Interviewer: What is the target?

Designer: An AAA+ ATPase domain-containing protein from Myxococcota, possibly just one domain of it. The site spans helices, strands and loops, mixing hydrophobic and charged side chains.

Interviewer: The target sequence is MLARSSGLVVLCGPAGVGKTTVANVLGRHGAVTMLGDLRLPDELSAALHRAEHAVVAAVVRSGESLGLARRWQDMGIAHGLLERASLAVVTLRRLPRASPRTDAPDDILVVEVLEPGGVLRTSSLVEEVRALVATGLVTEEAARFNVPDYA

The starting minibinder, 71 residues long, is DRVMSFLIAAFRDLAEKFGDPESVKAAMKIVKVLFREYNAAFGYEPTDEEEEELDRLMLEELEEFLRRRRQ

How are designs judged?

Designer: Every structure is computed, and each binding outcome is inferred from the modelled interface, not measured. Each design substitutes binder residues in the incumbent, the best so far.

Interviewer: Would L to W at position 14, S to W at 23 and A to M at 41 hurt predicted binding?

Designer: Yes, it's predicted to hurt badly. W14 loses the target's V25, W23 shifts its backbone hydrogen bond from target L109 to D107, and M41 gains packing. Binder F18 loses V22 and L109, suggesting the tryptophans crowd it out.

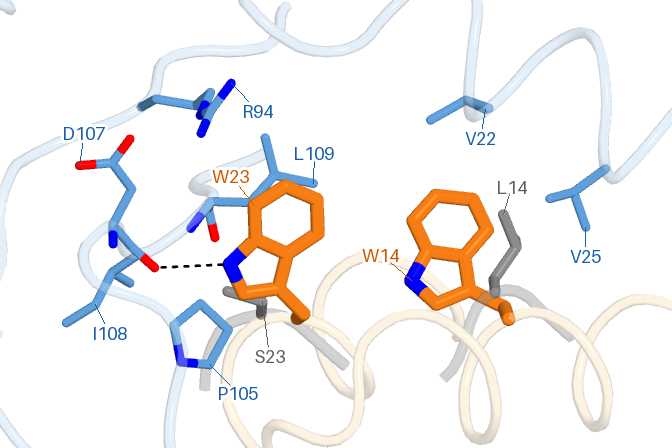
S to W at 23 and L to W at 14 near target V22 and L109, with old side chains gray, new orange and target residues blue. Throughout, dashed lines are the polar contacts of just the one model drawn; some don't hold up in repeat predictions, and the text doesn't count them.

Interviewer: Would G to L at 19 with V to Q at 33 make predicted binding weaker or stronger?

Designer: Much weaker, the prediction says. L19 packs against target P105 and Q33 adds A88, but the loop may need glycine's flexibility, or polar glutamine may suit hydrophobic neighbors poorly.

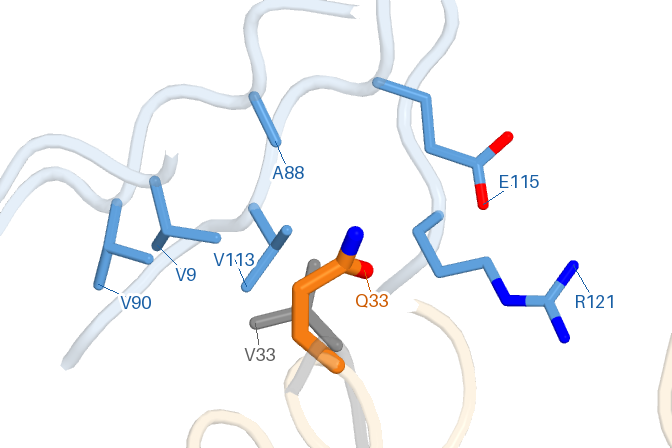
V to Q at 33, with target A88 and V113.

Interviewer: Could A to I at 10 and I to V at 30 give a tighter hold?

Designer: No, a looser hold is expected. I10 adds the target's L26, but the shorter V30 hardly reaches V22 and V90, perhaps leaving a gap.

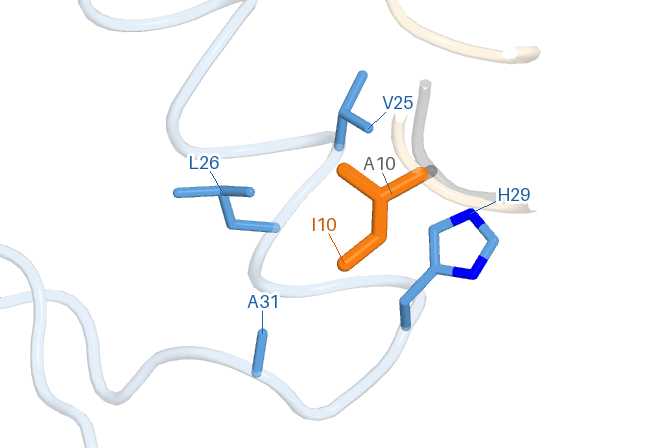
A to I at 10, with target L26 and H29.

Interviewer: Would A to L at 27, V to L at 33 and E to A at 64 tighten or loosen the grip?

Designer: Tighten it, as modelled, making this the incumbent. L27 newly reaches target L109, and L33 extends from V113 to V9, A88 and E115. Position 64 makes no lasting contact, so fuller hydrophobic packing is the likely reason.

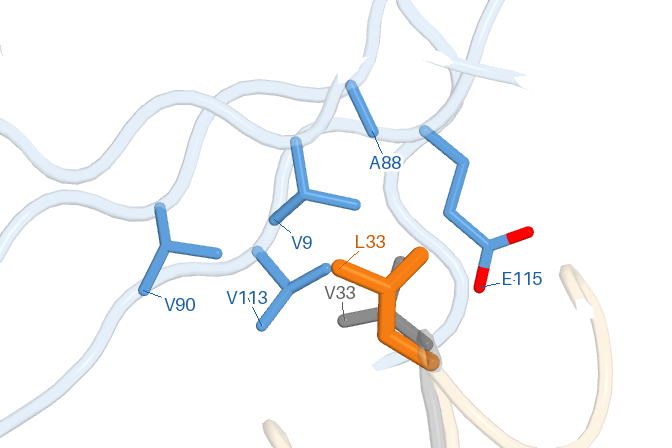
V to L at 33, with target V9, A88 and V113.

Interviewer: Would M to A at 4, F to L at 6 and A to R at 40 hurt?

Designer: No, the prediction shows no real effect. L6 keeps target A31 and adds H29 and G30, while positions 4 and 40 contribute little contact either way.

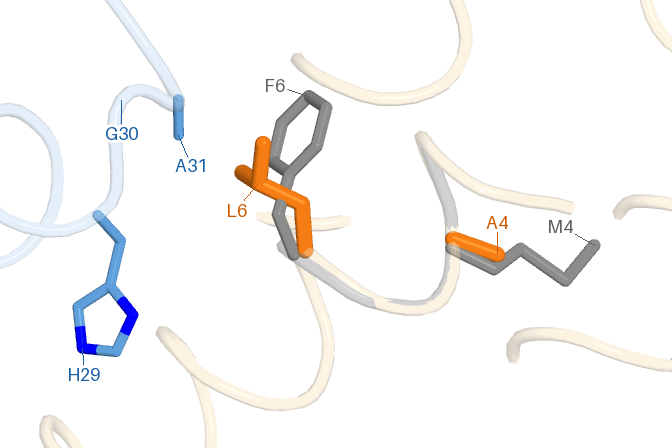
F to L at 6 and M to A at 4, with target H29, G30 and A31.

Interviewer: With R to E at 36 and A to E at 41, is the computed binding weaker or stronger?

Designer: Weaker, most likely. Position 36 trades its salt bridge with target E115 for one with R121, relieving a like-charge pairing. But E41 loses alanine's backbone hydrogen bond to target S5, which may matter more.

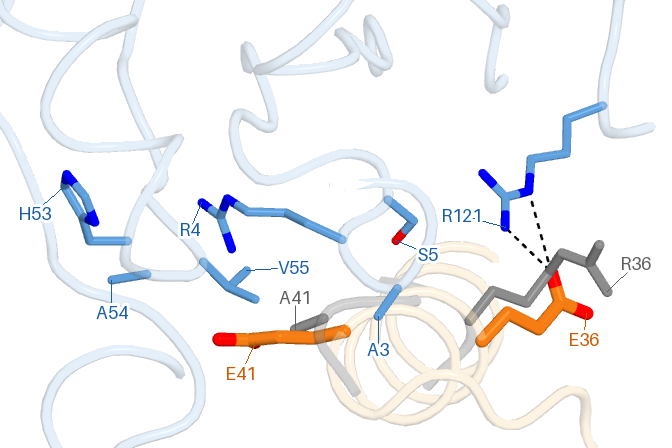
R to E at 36 and A to E at 41, with target R121 and S5.

Interviewer: Could L to S at 27 and L to K at 33 strengthen the hold?

Designer: No, it's predicted to loosen. S27 lets go of target L109, and K33 loses A88 while forming a salt bridge with E115. That apparently cannot replace the leucines' packing.

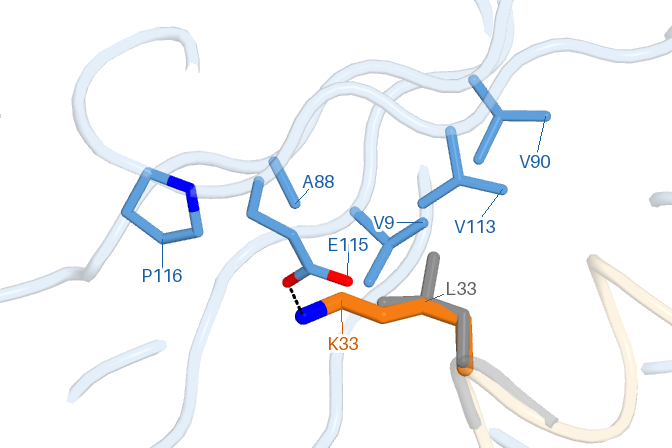
L to K at 33, with target A88 and E115.

Interviewer: Would D to W at 20, R to N at 36 and R to V at 69 tighten or loosen it?

Designer: Loosen it, in the prediction. W20 packs on target A104 and P105, but salt bridges to R97 and E115 vanish, as does the hydrogen bond to D103's backbone. Any of these losses could contribute.

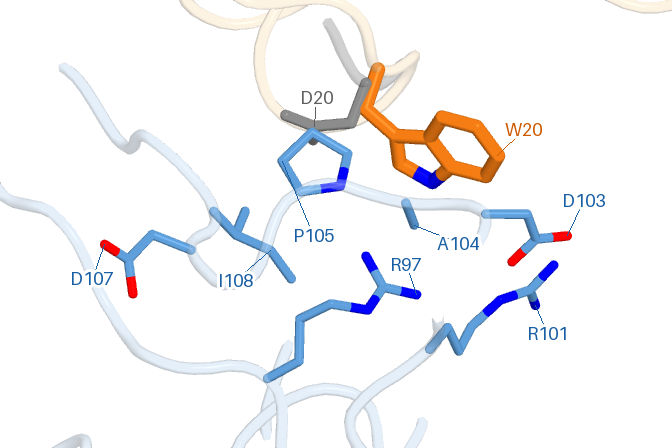
D to W at 20, with target R97 and P105.

Interviewer: Would A to L at 10, L to V at 14 and Y to F at 38 hurt?

Designer: Yes, severely, by prediction. No reliable bound arrangement emerges, so contacts cannot explain it. In the incumbent, A10 meets target H29, L14 covers V22 and V25, and Y38 hydrogen-bonds to the backbone of G30 and A31.

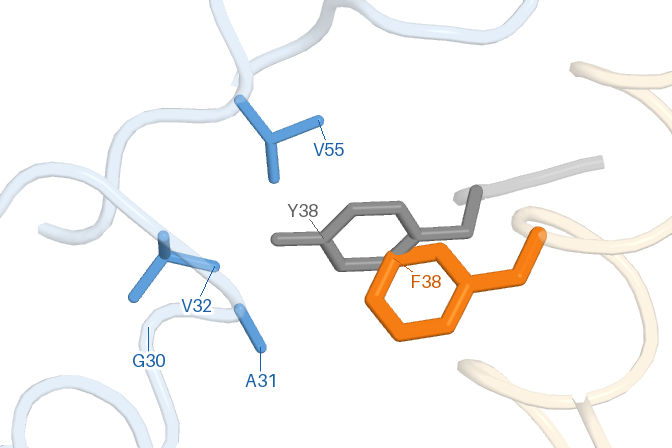
Y to F at 38, with target G30 and A31.

Interviewer: Is the modelled binding weaker or stronger with F to W at 6 and K to Q at 17?

Designer: Probably neither; roughly equal. W6 loses target A31. Q17 removes a positive charge near target R28 but loses V25, so the effects may cancel.

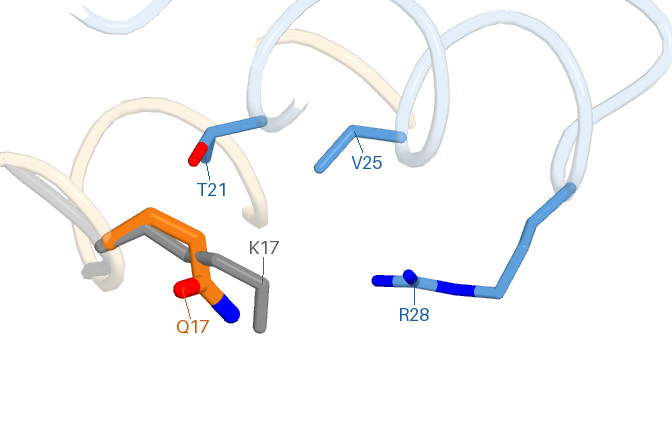
K to Q at 17, with target T21, V25 and R28.

Interviewer: Could Y to F at 38 and F to W at 42 give a tighter hold?

Designer: No, the modelled hold stays similar. F38 keeps target V55 without tyrosine's hydrogen bonds, and W42 leaves R4. Neither loss seems costly.

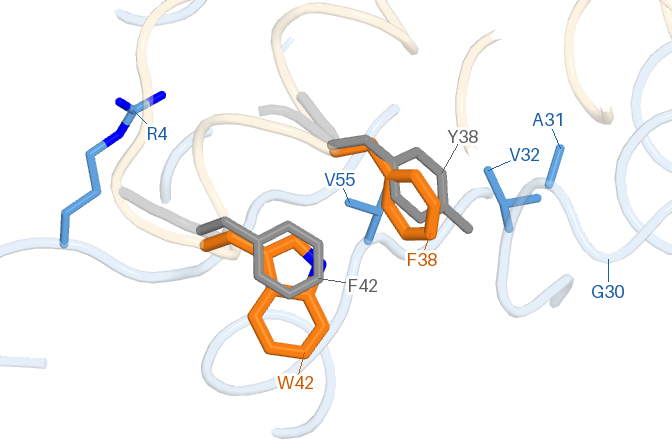
Y to F at 38 and F to W at 42, with target V55 and R4.

Interviewer: Would Y to F at 38 with A to N at 41 tighten or loosen the predicted grip?

Designer: Neither, likely. F38 packs against target A31, V32 and V55, and N41 hydrogen-bonds to S6 instead of S5. With F38 tolerated twice, suspicion for the earlier collapse falls on binder positions 10 and 14.

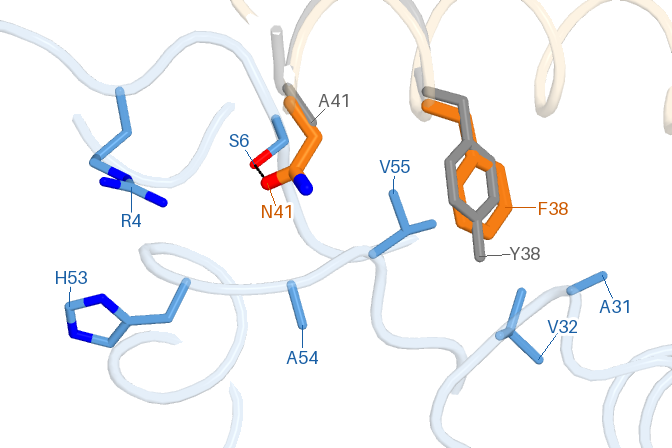
Y to F at 38 and A to N at 41, with target V55 and S6.

Interviewer: Would F to H at 42 and R to L at 69 hurt?

Designer: No real effect is expected. Contacts with target R4 and D103 disappear, suggesting both are dispensable.

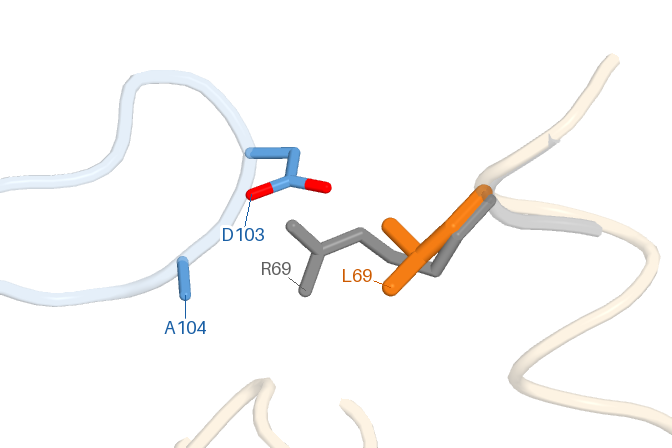
R to L at 69, with target D103 and A104.

Interviewer: Would F to S at 6 with A to S at 40 leave the expected binding weaker or stronger?

Designer: Probably about the same. Binder S6 exchanges packing on target A31 for a hydrogen bond to H29's backbone, and S40 bonds to R4. These positions seem permissive.

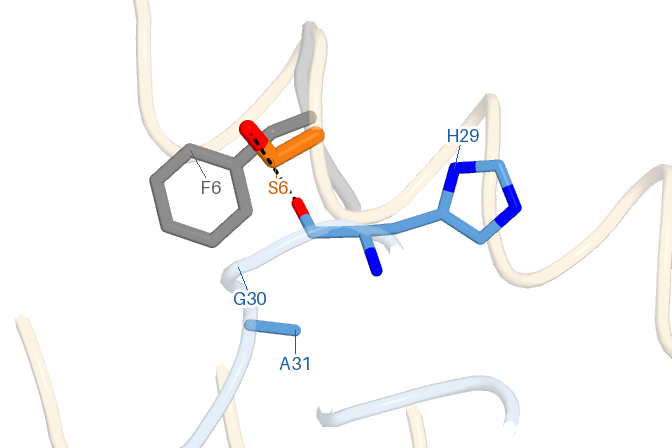
F to S at 6, with target H29 and A31.

Interviewer: Could A to D at 26 and L to K at 33 tighten the hold?

Designer: No, a far looser hold is predicted, without a dependable pose. K33 still allowed a pose earlier, so I suspect D26, which puts a charge where alanine packs against target V110 and V111.

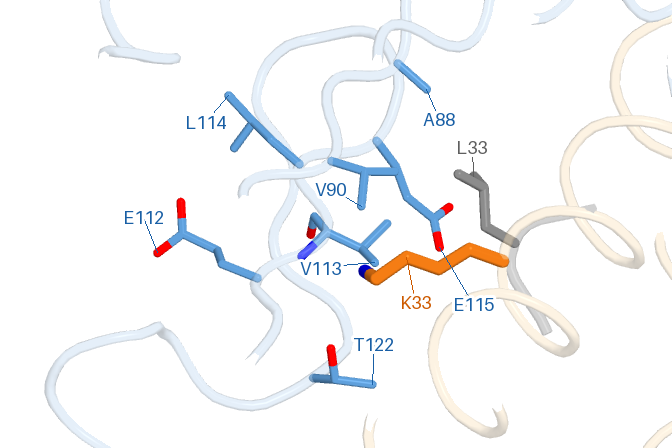
L to K at 33, laid onto the incumbent's pose, with target V113 and E115.

Interviewer: Would L to P at 14 and A to Y at 41 tighten or loosen the grip?

Designer: Loosen it greatly, as computed. Y41 trades target S5 and S6 for H53, while P14 abandons V22 and V25. Proline probably also disrupts the first helix.

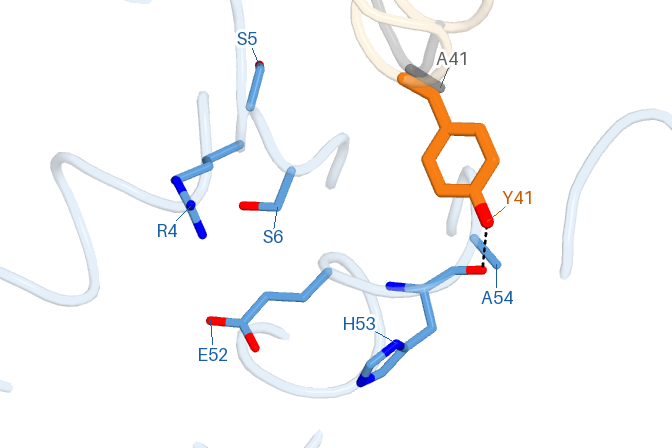
A to Y at 41, with target S5 and H53.

Interviewer: Would D to L at 13 and A to S at 26 hurt?

Designer: No, little effect is predicted. L13 keeps packing on target V25 and H29 but loses the R28 salt bridge and H29 hydrogen bond. Small S26 retains alanine's packing and bonds to target L109's backbone, perhaps compensating.

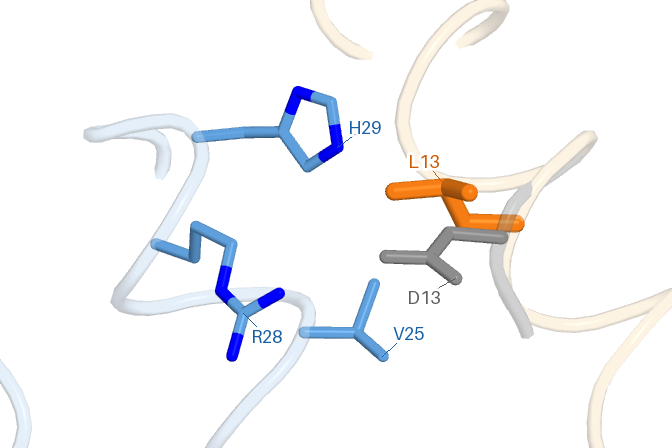
D to L at 13, with target V25, R28 and H29.

Interviewer: Would V to A at 24 with E to Y at 37 make predicted binding weaker or stronger?

Designer: Stronger, most likely, so it becomes the incumbent. E37 hydrogen-bonded to target G7 and touched V55. Y37 packs on G7, V9, V55 and P116 and hydrogen-bonds to the backbone of L8, S86 and A88. Position 24 has no stable contact, so tyrosine, with its ring and hydroxyl, is the plausible cause, though never tested alone.

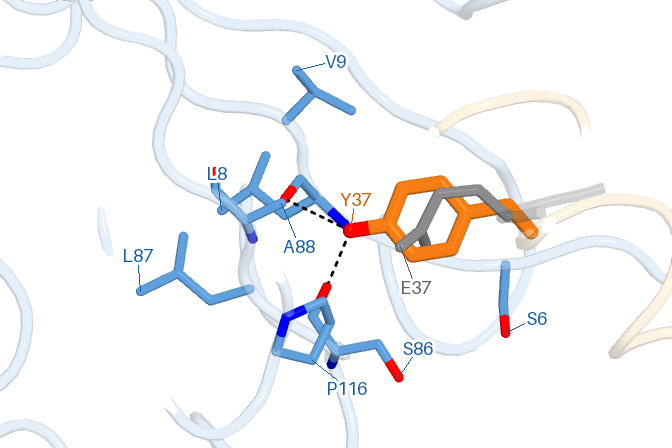
E to Y at 37, with target V9, S86, A88 and P116.

Interviewer: Which design comes out best overall?

Designer: That one, carrying A24, L27, L33, Y37 and A64. Its modelled interface is confident, and it is predicted to bind far better than the start: DRVMSFLIAAFRDLAEKFGDPESAKALMKIVKLLFRYYNAAFGYEPTDEEEEELDRLMLEELEAFLRRRRQ

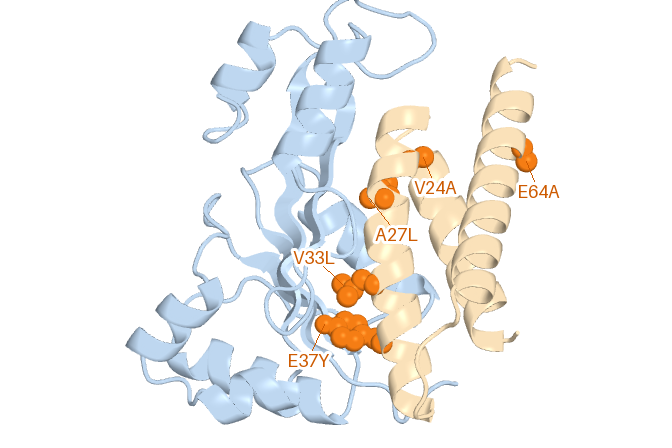
The final complex, target pale blue and binder pale orange, with side chains changed from the start as orange spheres.

Interviewer: What does this target want from a binder?

Designer: The predictions favor hydrophobic packing from the first two helices: binder L14 and F18 around target V22, L27 on L109, I30 on V90, and L33 and Y37 around V9, with the tyrosine also bonding to backbone. They favor small residues at binder positions 10 and 26, and keeping the salt bridges from binder D20 and E22 to target R97, K29 to E128, and R36 to E115. Binder positions 6, 40, 42 and 69 look tolerant.

They argue against replacing L14, adding bulk at 19 or 23, placing a charge at 26, or making 33 polar. Since substitutions always come in groups, these position-by-position preferences remain inferences.